The target is the UPF0102 protein HY58_16290 from Flavihumibacter.

Target sequence: MRIHLDTGRSGEKLAAEWLSQRGYTILACNWKYGRKEIDIIASLDNILHFIEVKTRRGHGFGMPEEQVTRKKLKNIKTAAEAYLETFPQWRRVQFDIVSIIYAPGGHNIQLLEDIS

Starting design, a minibinder of 79 residues: QNELEKLYKQRDDAQQQFQKNFQQFQKLRKKAKKSGNDKEYSKEERKLYKQMRKSQQQAEELNKKFKKAFEEAERKEQQ

A model of the two together, with the target as the first chain:
Amino acid sequence: MRIHLDTGRSGEKLAAEWLSQRGYTILACNWKYGRKEIDIIASLDNILHFIEVKTRRGHGFGMPEEQVTRKKLKNIKTAAEAYLETFPQWRRVQFDIVSIIYAPGGHNIQLLEDIS
Amino acid sequence: QNELEKLYKQRDDAQQQFQKNFQQFQKLRKKAKKSGNDKEYSKEERKLYKQMRKSQQQAEELNKKFKKAFEEAERKEQQ
């Protein structure tokens, strides 16, 4: 398909499109607040989702979501507070992980909701 | 298909417009906070905020249309 996107951020782009196909509206990718970053900010059914995208090739052990540390989650929450100062109308927020595992023959994408 | 590609592009443009306006708005808010003039939105900030909300609504509407078109294309592919 000739509308294929830039490959420089293929994991995050793949996650964003996967979420869009499931009804999410993508509001931001790679949103930065100081030195902190949120990979994807999206909305669905009046819930604002702050999403970390984790990828892993199928040659290792451990699931990608296991690599989200307590420190990383704290940083994401701090950045999310800054986002909400601009858009205080959001009453329900959620922190999620999109897990992508690349393997021979394709990839597997899973959404892990409400990891806070 | 032609309609699916058109919807994809339109949705992507609306999402990009929202992000562009949001980045501009953030720059103005950061400047206002540094100078202590941040108790109210300026006229320019209010204009950008209105544009951001319009772009968000457009992206939501286009994404719903895209999802329906994508599901229809998948059904026809299975026939």

All the structures and outcomes that follow were computed, and none was measured in an experiment.

The first step was E60F, in the binder's second helix, and predicted affinity fell. The glutamate had rested against T25, on a strand of the target. With phenylalanine there, the binder could not be placed reliably, so we have no new contacts to read. Perhaps a large, rigid ring was a poor fit where a flexible, charged chain had been.

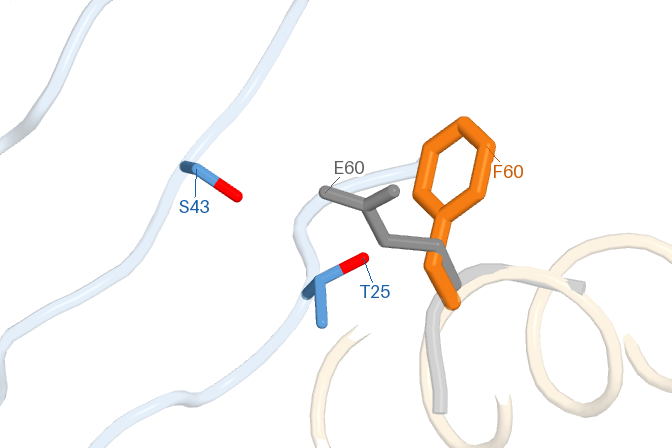
E60F near target T25 and S43, with the variant laid onto the earlier pose, the old side chain in gray, the new one in orange and target residues in blue. These views use one predicted model apiece and draw its polar contacts as dashes; the description keeps to bonds found in a majority of the models.

Next came E5I, near the start of the first helix. Predicted affinity fell, and the binding pose was again uncertain. This glutamate had made no lasting contact with the target, so the contacts do not explain the loss.

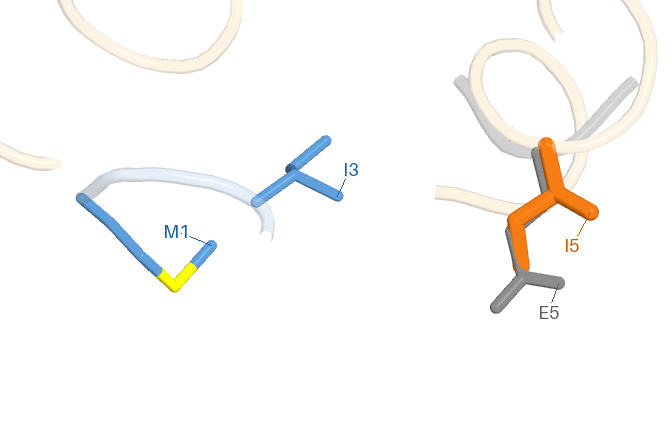
E5I, shown with target M1 and I3.

With A59L, in the second helix, predicted affinity rose sharply. Alanine had only grazed target T25, whereas leucine reached target L27, a pairing of two greasy side chains that plausibly shielded both from water.

The whole binder also shifted. Its R11 gave up a salt bridge with target E17 and settled against I26, while its Q15 gained contact with target L27 and A28. Binder N63 lost a hydrogen bond to the backbone of target Y24, and binder K67 left target G23. The benefit may therefore have come from the new seating as well as from the leucine's own contact. This became the working design.

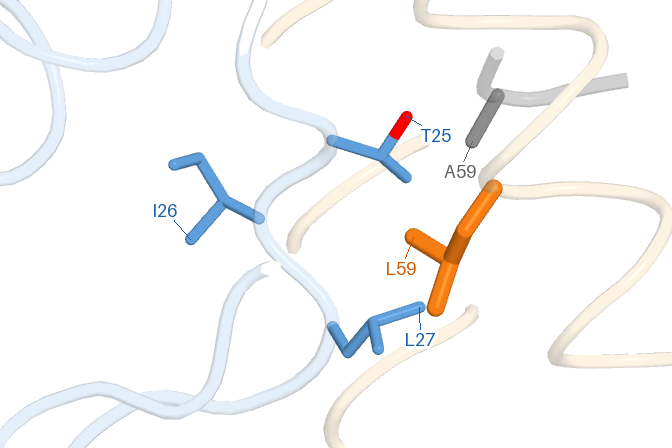
A59L beside target T25, I26 and L27.

One turn along that helix, N63V brought a steep fall in predicted affinity. In the working design, the asparagine lay against target T25 and made hydrogen bonds to it and to the backbone of G23. Valine touched both residues, but its side chain cannot form hydrogen bonds. That suggests this spot needed a polar partner, and that touching it was not enough.

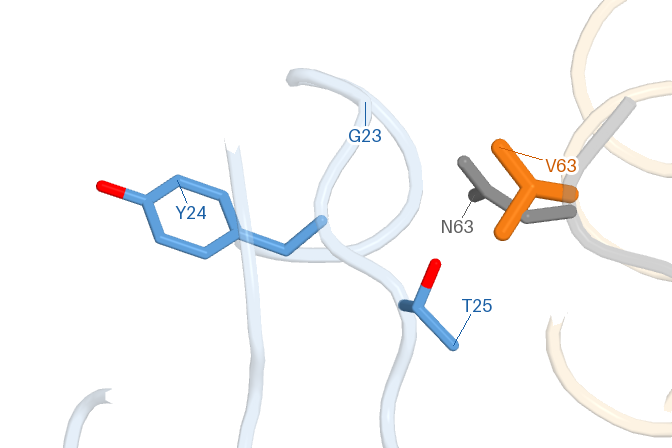
N63V with target G23, Y24 and T25.

The next step, Q56G, also sent predicted affinity far down. The glutamine, in the second helix, had hydrogen-bonded to target Y83 and leaned on F87. The variant had no dependable pose to inspect. Glycine removes the side chain altogether and tends to loosen a helix, and either effect could have mattered.

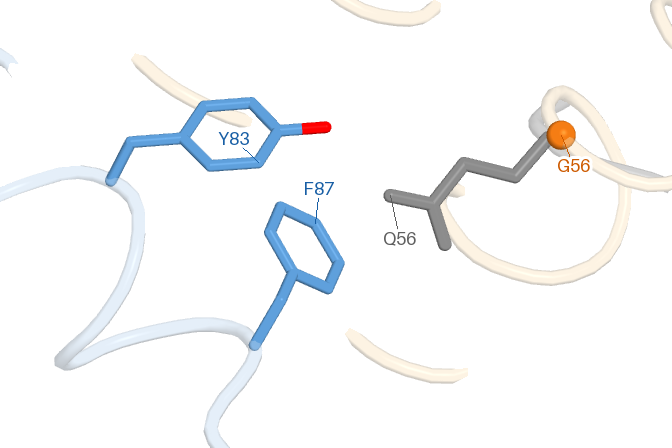
Q56G near target Y83 and F87.

Back in the first helix, Q26Y lowered predicted affinity. The glutamine had touched target Y33 and hydrogen-bonded to T86. Tyrosine lay against target W31, T86 and F87, which sounds like good company for an aromatic ring, but the hydrogen bond was gone and the binder moved. Its R11 left target I26 and S20 and returned to E17, the partner it had in the starting design. Making room for the ring may have undone some of the seating that came with the leucine.

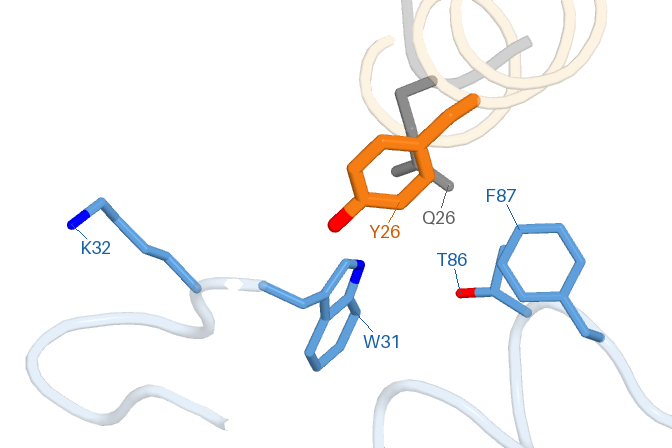
Q26Y with target W31, K32, T86 and F87, the old binder laid onto the new pose.

Predicted affinity fell a long way with K33Y, farther along the first helix. The lysine had formed a salt bridge with target E85, and the uncharged tyrosine found no steady partner. The pose shifted here too, with binder R11 returning to target E17 and binder Q15 losing target L27. We might infer that the charge pair helped hold the helix in register.

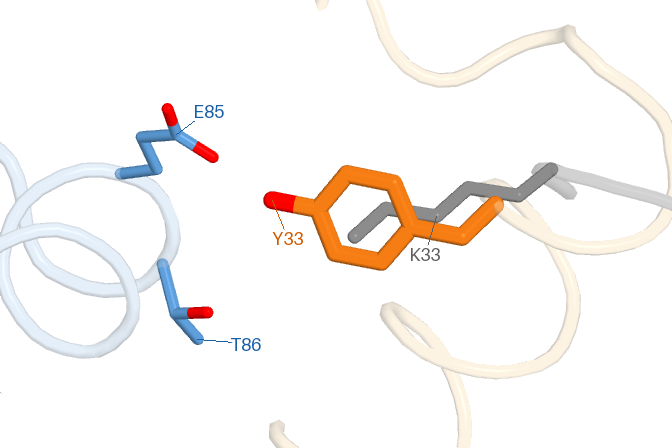
K33Y with target E85 and T86, the old binder laid onto the new pose.

Then came Y49W, in the second helix, and a large drop in predicted affinity. Tyrosine had nestled against target T86 and F87. Tryptophan made a hydrogen bond to the backbone of T86 but lost that close fit. Apparently the bond was poor compensation, and one aromatic ring could not simply stand in for another.

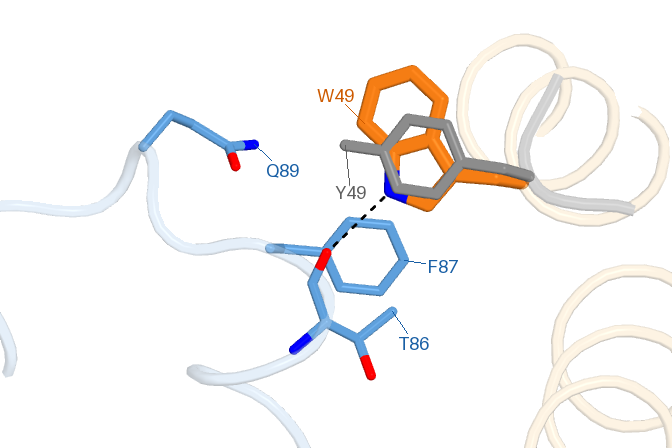
Y49W beside target T86, F87 and Q89.

K33N returned to the lysine in the first helix, and predicted affinity fell heavily. Asparagine is polar but short and neutral, and it kept no regular contact with the target. The salt bridge to target E85 disappeared, the binder shifted, and its Y8 lost a hydrogen bond to target E17. A large ring and a small amide had now fared alike, which points to the lysine's charge and reach as the missing ingredients.

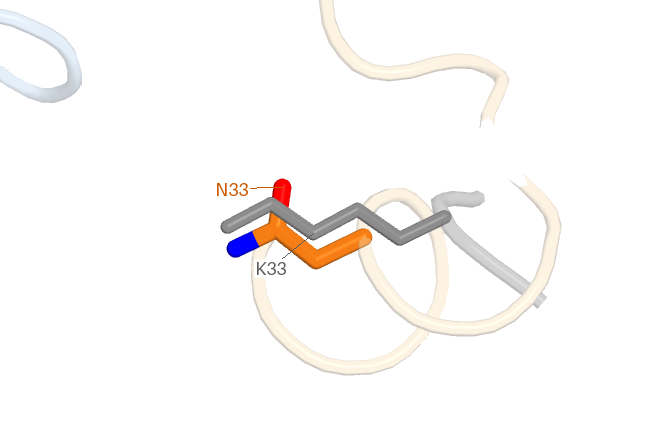
K33N with the old binder laid onto the new pose and no target residue near enough to draw.

Toward the end of the second helix, F70R cut predicted affinity severely. The phenylalanine had covered target S20 and Q21. Arginine kept only Q21 and brought its positive charge close to the target's own R22. Repulsion and the loss of the ring's flat surface are both plausible causes. Once more the pose moved, with binder R11 trading target I26 and S20 for E17.

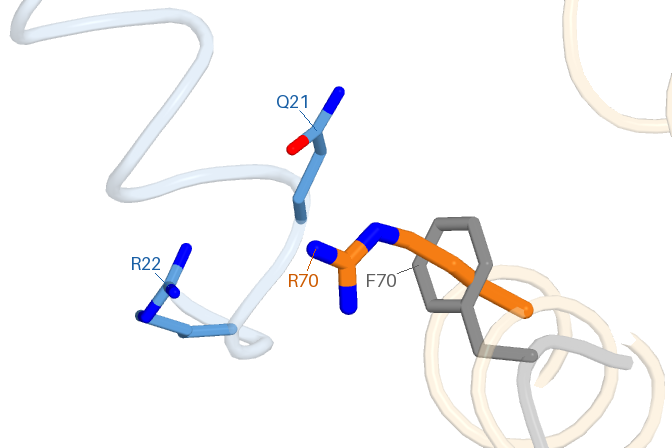
F70R with target Q21 and R22, the old binder laid onto the new pose.

The following step was N63Q, and predicted affinity rose. Glutamine carries the same amide as asparagine on a chain one carbon longer. In place of the hydrogen bonds to target G23 and T25, it bonded to both the backbone and the side chain of target S20, while lying along G23, Y24 and T25. Binder R11 lost its own bond to S20.

Recall that valine had touched this site without bonding to it. The likely lesson is that the position favored an amide, especially one long enough to reach S20. The working design now carried A59L+N63Q.

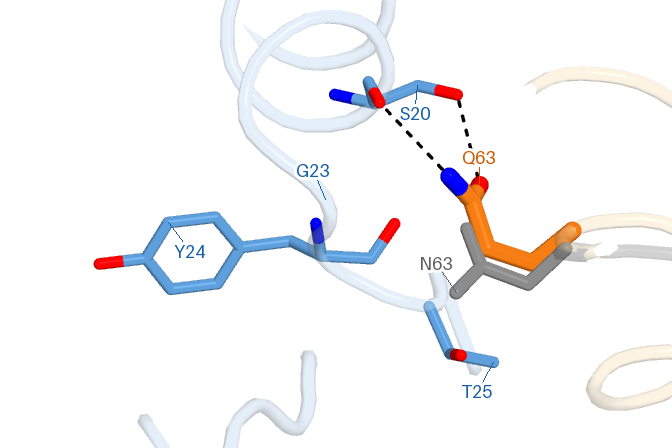
N63Q among target S20, G23, Y24 and T25.

F66Y, a turn farther along, left predicted affinity about where it was. Phenylalanine had only brushed target S20, and tyrosine's added hydroxyl made a hydrogen bond to target E17. Meanwhile binder Y8 lost its bond to that same glutamate, amid other small rearrangements. One donor seems to have replaced another for no net gain, and the mutation was not kept.

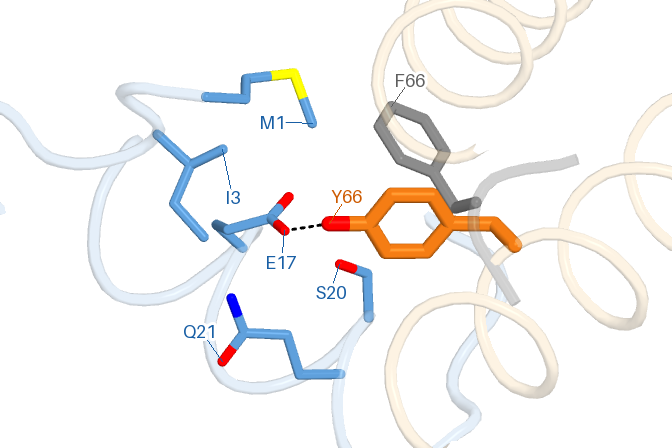
F66Y with target M1, I3, E17, S20 and Q21.

Predicted affinity also held steady with D12E, in the first helix. Neither aspartate nor glutamate engaged the target consistently, and the charge stayed the same, so there was little reason to expect a difference. The working design retained aspartate.

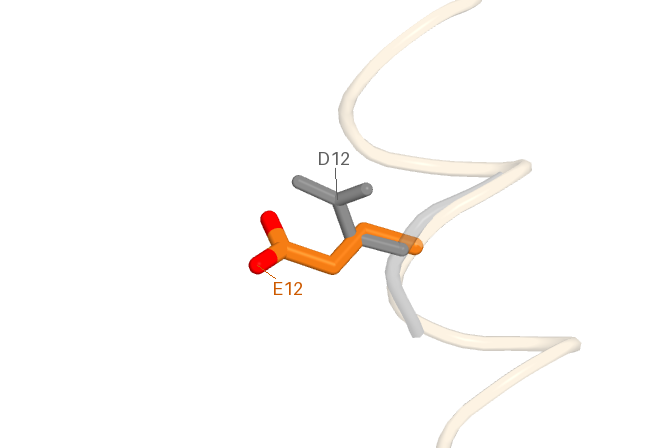
D12E, with no target residue close enough to be shown.

F22Y, in the middle of the first helix, made no real difference to predicted affinity. The phenylalanine had sat against target W31, T86 and F87. Tyrosine kept W31 and exchanged the others for target Y33, which binder Q26 stopped touching. This aromatic patch seemed able to accommodate a ring in more than one way. Phenylalanine stayed.

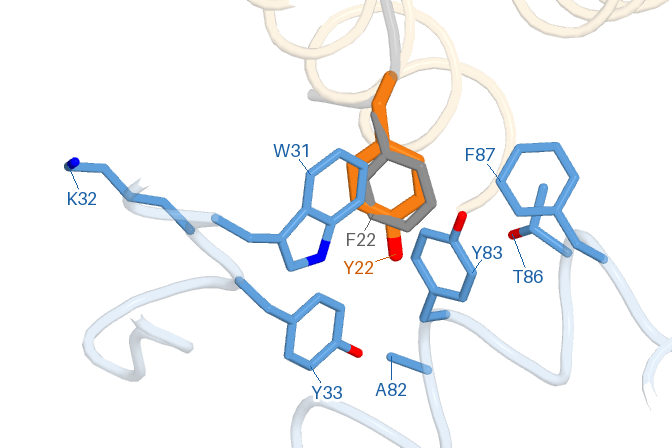
F22Y with target W31, K32, Y33, A82, Y83, T86 and F87.

With F25L, a turn along the same helix, predicted affinity fell. Phenylalanine had pressed against target T86, and leucine scarcely reached it. Both side chains are hydrophobic, so the difference probably lay in the length and breadth of the ring.

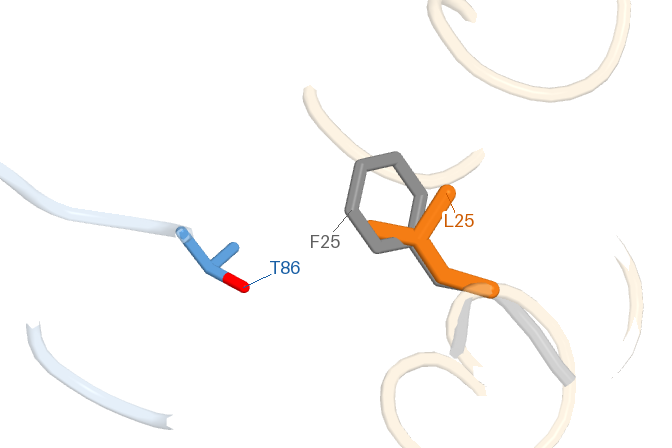
F25L next to target T86.

F22P produced a very large fall in predicted affinity. Proline kept contact with target F87 but lost W31 and T86. Elsewhere, binder Q15 lost its hydrogen bond to the backbone of target I26, and binder F18 left target Y83. Tyrosine had been tolerated here while holding on to W31, so losing that contact may have been costly. But proline also disrupts helices, and this step cannot separate the two effects.

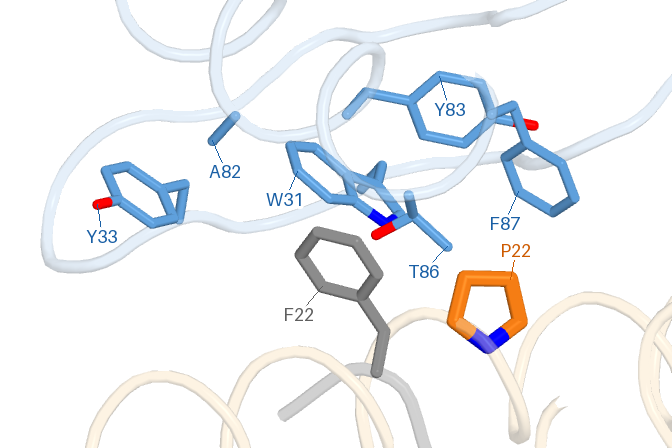
F22P with target W31, Y33, A82, Y83, T86 and F87.

In the second helix, Q56S drove predicted affinity sharply down. Serine can form hydrogen bonds, but it made no stable contact, and the glutamine's links to target Y83 and F87 were gone. Taken with the glycine result, this suggests that the position needed a side chain long enough to span the gap.

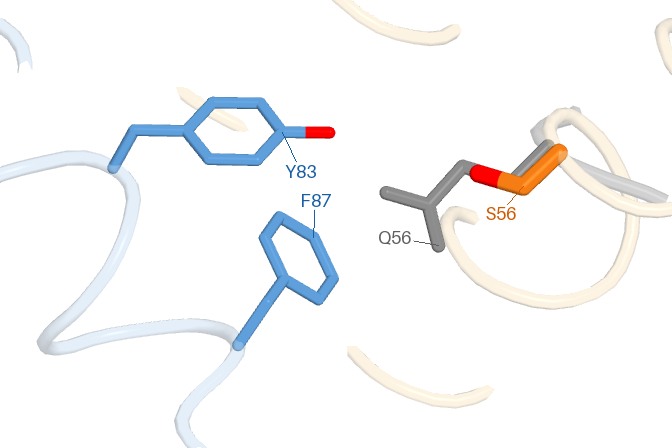
Q56S near target Y83 and F87.

After F18M, in the first helix, predicted affinity was essentially unchanged. The ring had touched target W31, Y83 and F87, while methionine kept only W31. Its neighbors adjusted: binder Q19 reached target K32, and binder F22 left target F87 and picked up Y33 and A82. Those gains may have offset the losses. Binder Q56 even lost its hydrogen bond to target Y83, so that bond alone probably did not account for the glutamine's value. The mutation was not carried forward.

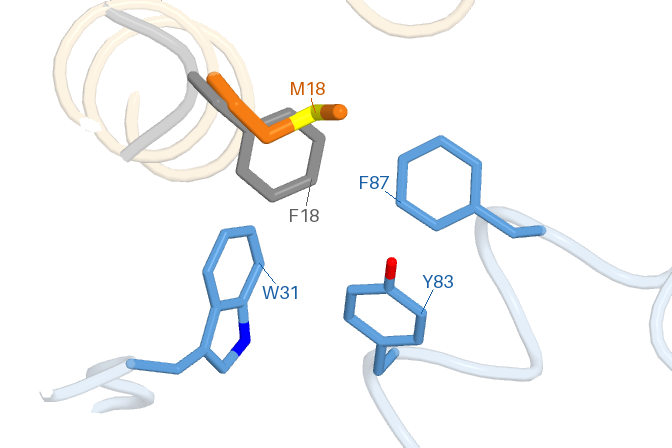
F18M against target W31, Y83 and F87.

L59V shortened the leucine in the second helix, and predicted affinity fell steeply. Valine lost target L27 and only skimmed T25 and I26. Nearby, binder Y49 lost contact with target F87, and binder Q56 lost its bond to target Y83. Like the original alanine, valine was hydrophobic but apparently too short, which supports the idea that reaching L27 was what mattered.

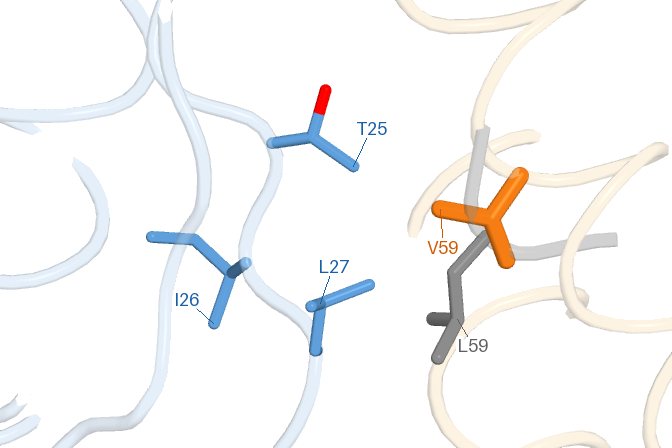
L59V beside target T25, I26 and L27.

The best design overall was therefore A59L+N63Q. Its predicted affinity was far above that of the starting design, and its interface was modelled with confidence.

Final sequence: QNELEKLYKQRDDAQQQFQKNFQQFQKLRKKAKKSGNDKEYSKEERKLYKQMRKSQQQLEELQKKFKKAFEEAERKEQQ

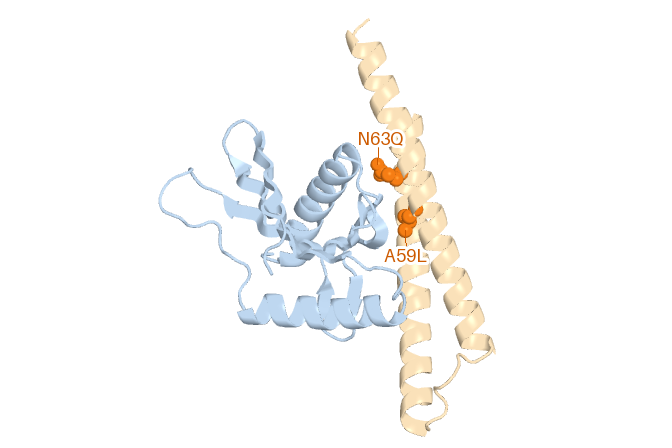
The final complex, with the target in pale blue, the binder in pale orange and the side chains that differ from the start as orange spheres.

So what does this target want from a binder? Along the target's stretch from S20 to L27, the predictions favored reach matched with the right chemistry: leucine at binder position 59 to meet L27, glutamine at 63 to hydrogen-bond with S20, and phenylalanine at 70 to cover S20 and Q21.

Around the target's W31, Y83, T86 and F87, they favored substantial side chains. The binder did best keeping phenylalanine at 25, tyrosine at 49, and glutamine at 26 and 56. There was some freedom at 18, where methionine served as well as phenylalanine, and at 22, where tyrosine did. Lysine at binder position 33 was favored as the partner of target E85.

The predictions argued against shortening the binder's side chains at 25, 56 or 59, removing the amide at 63 or the charge at 33, placing a positive charge beside target R22, and putting proline in the middle of the first helix. They also disfavored added bulk at 26, 49 and 60 and, for reasons the contacts left open, isoleucine at 5. An extra hydrogen bond brought no predicted gain when it displaced another bond or cost a snug fit.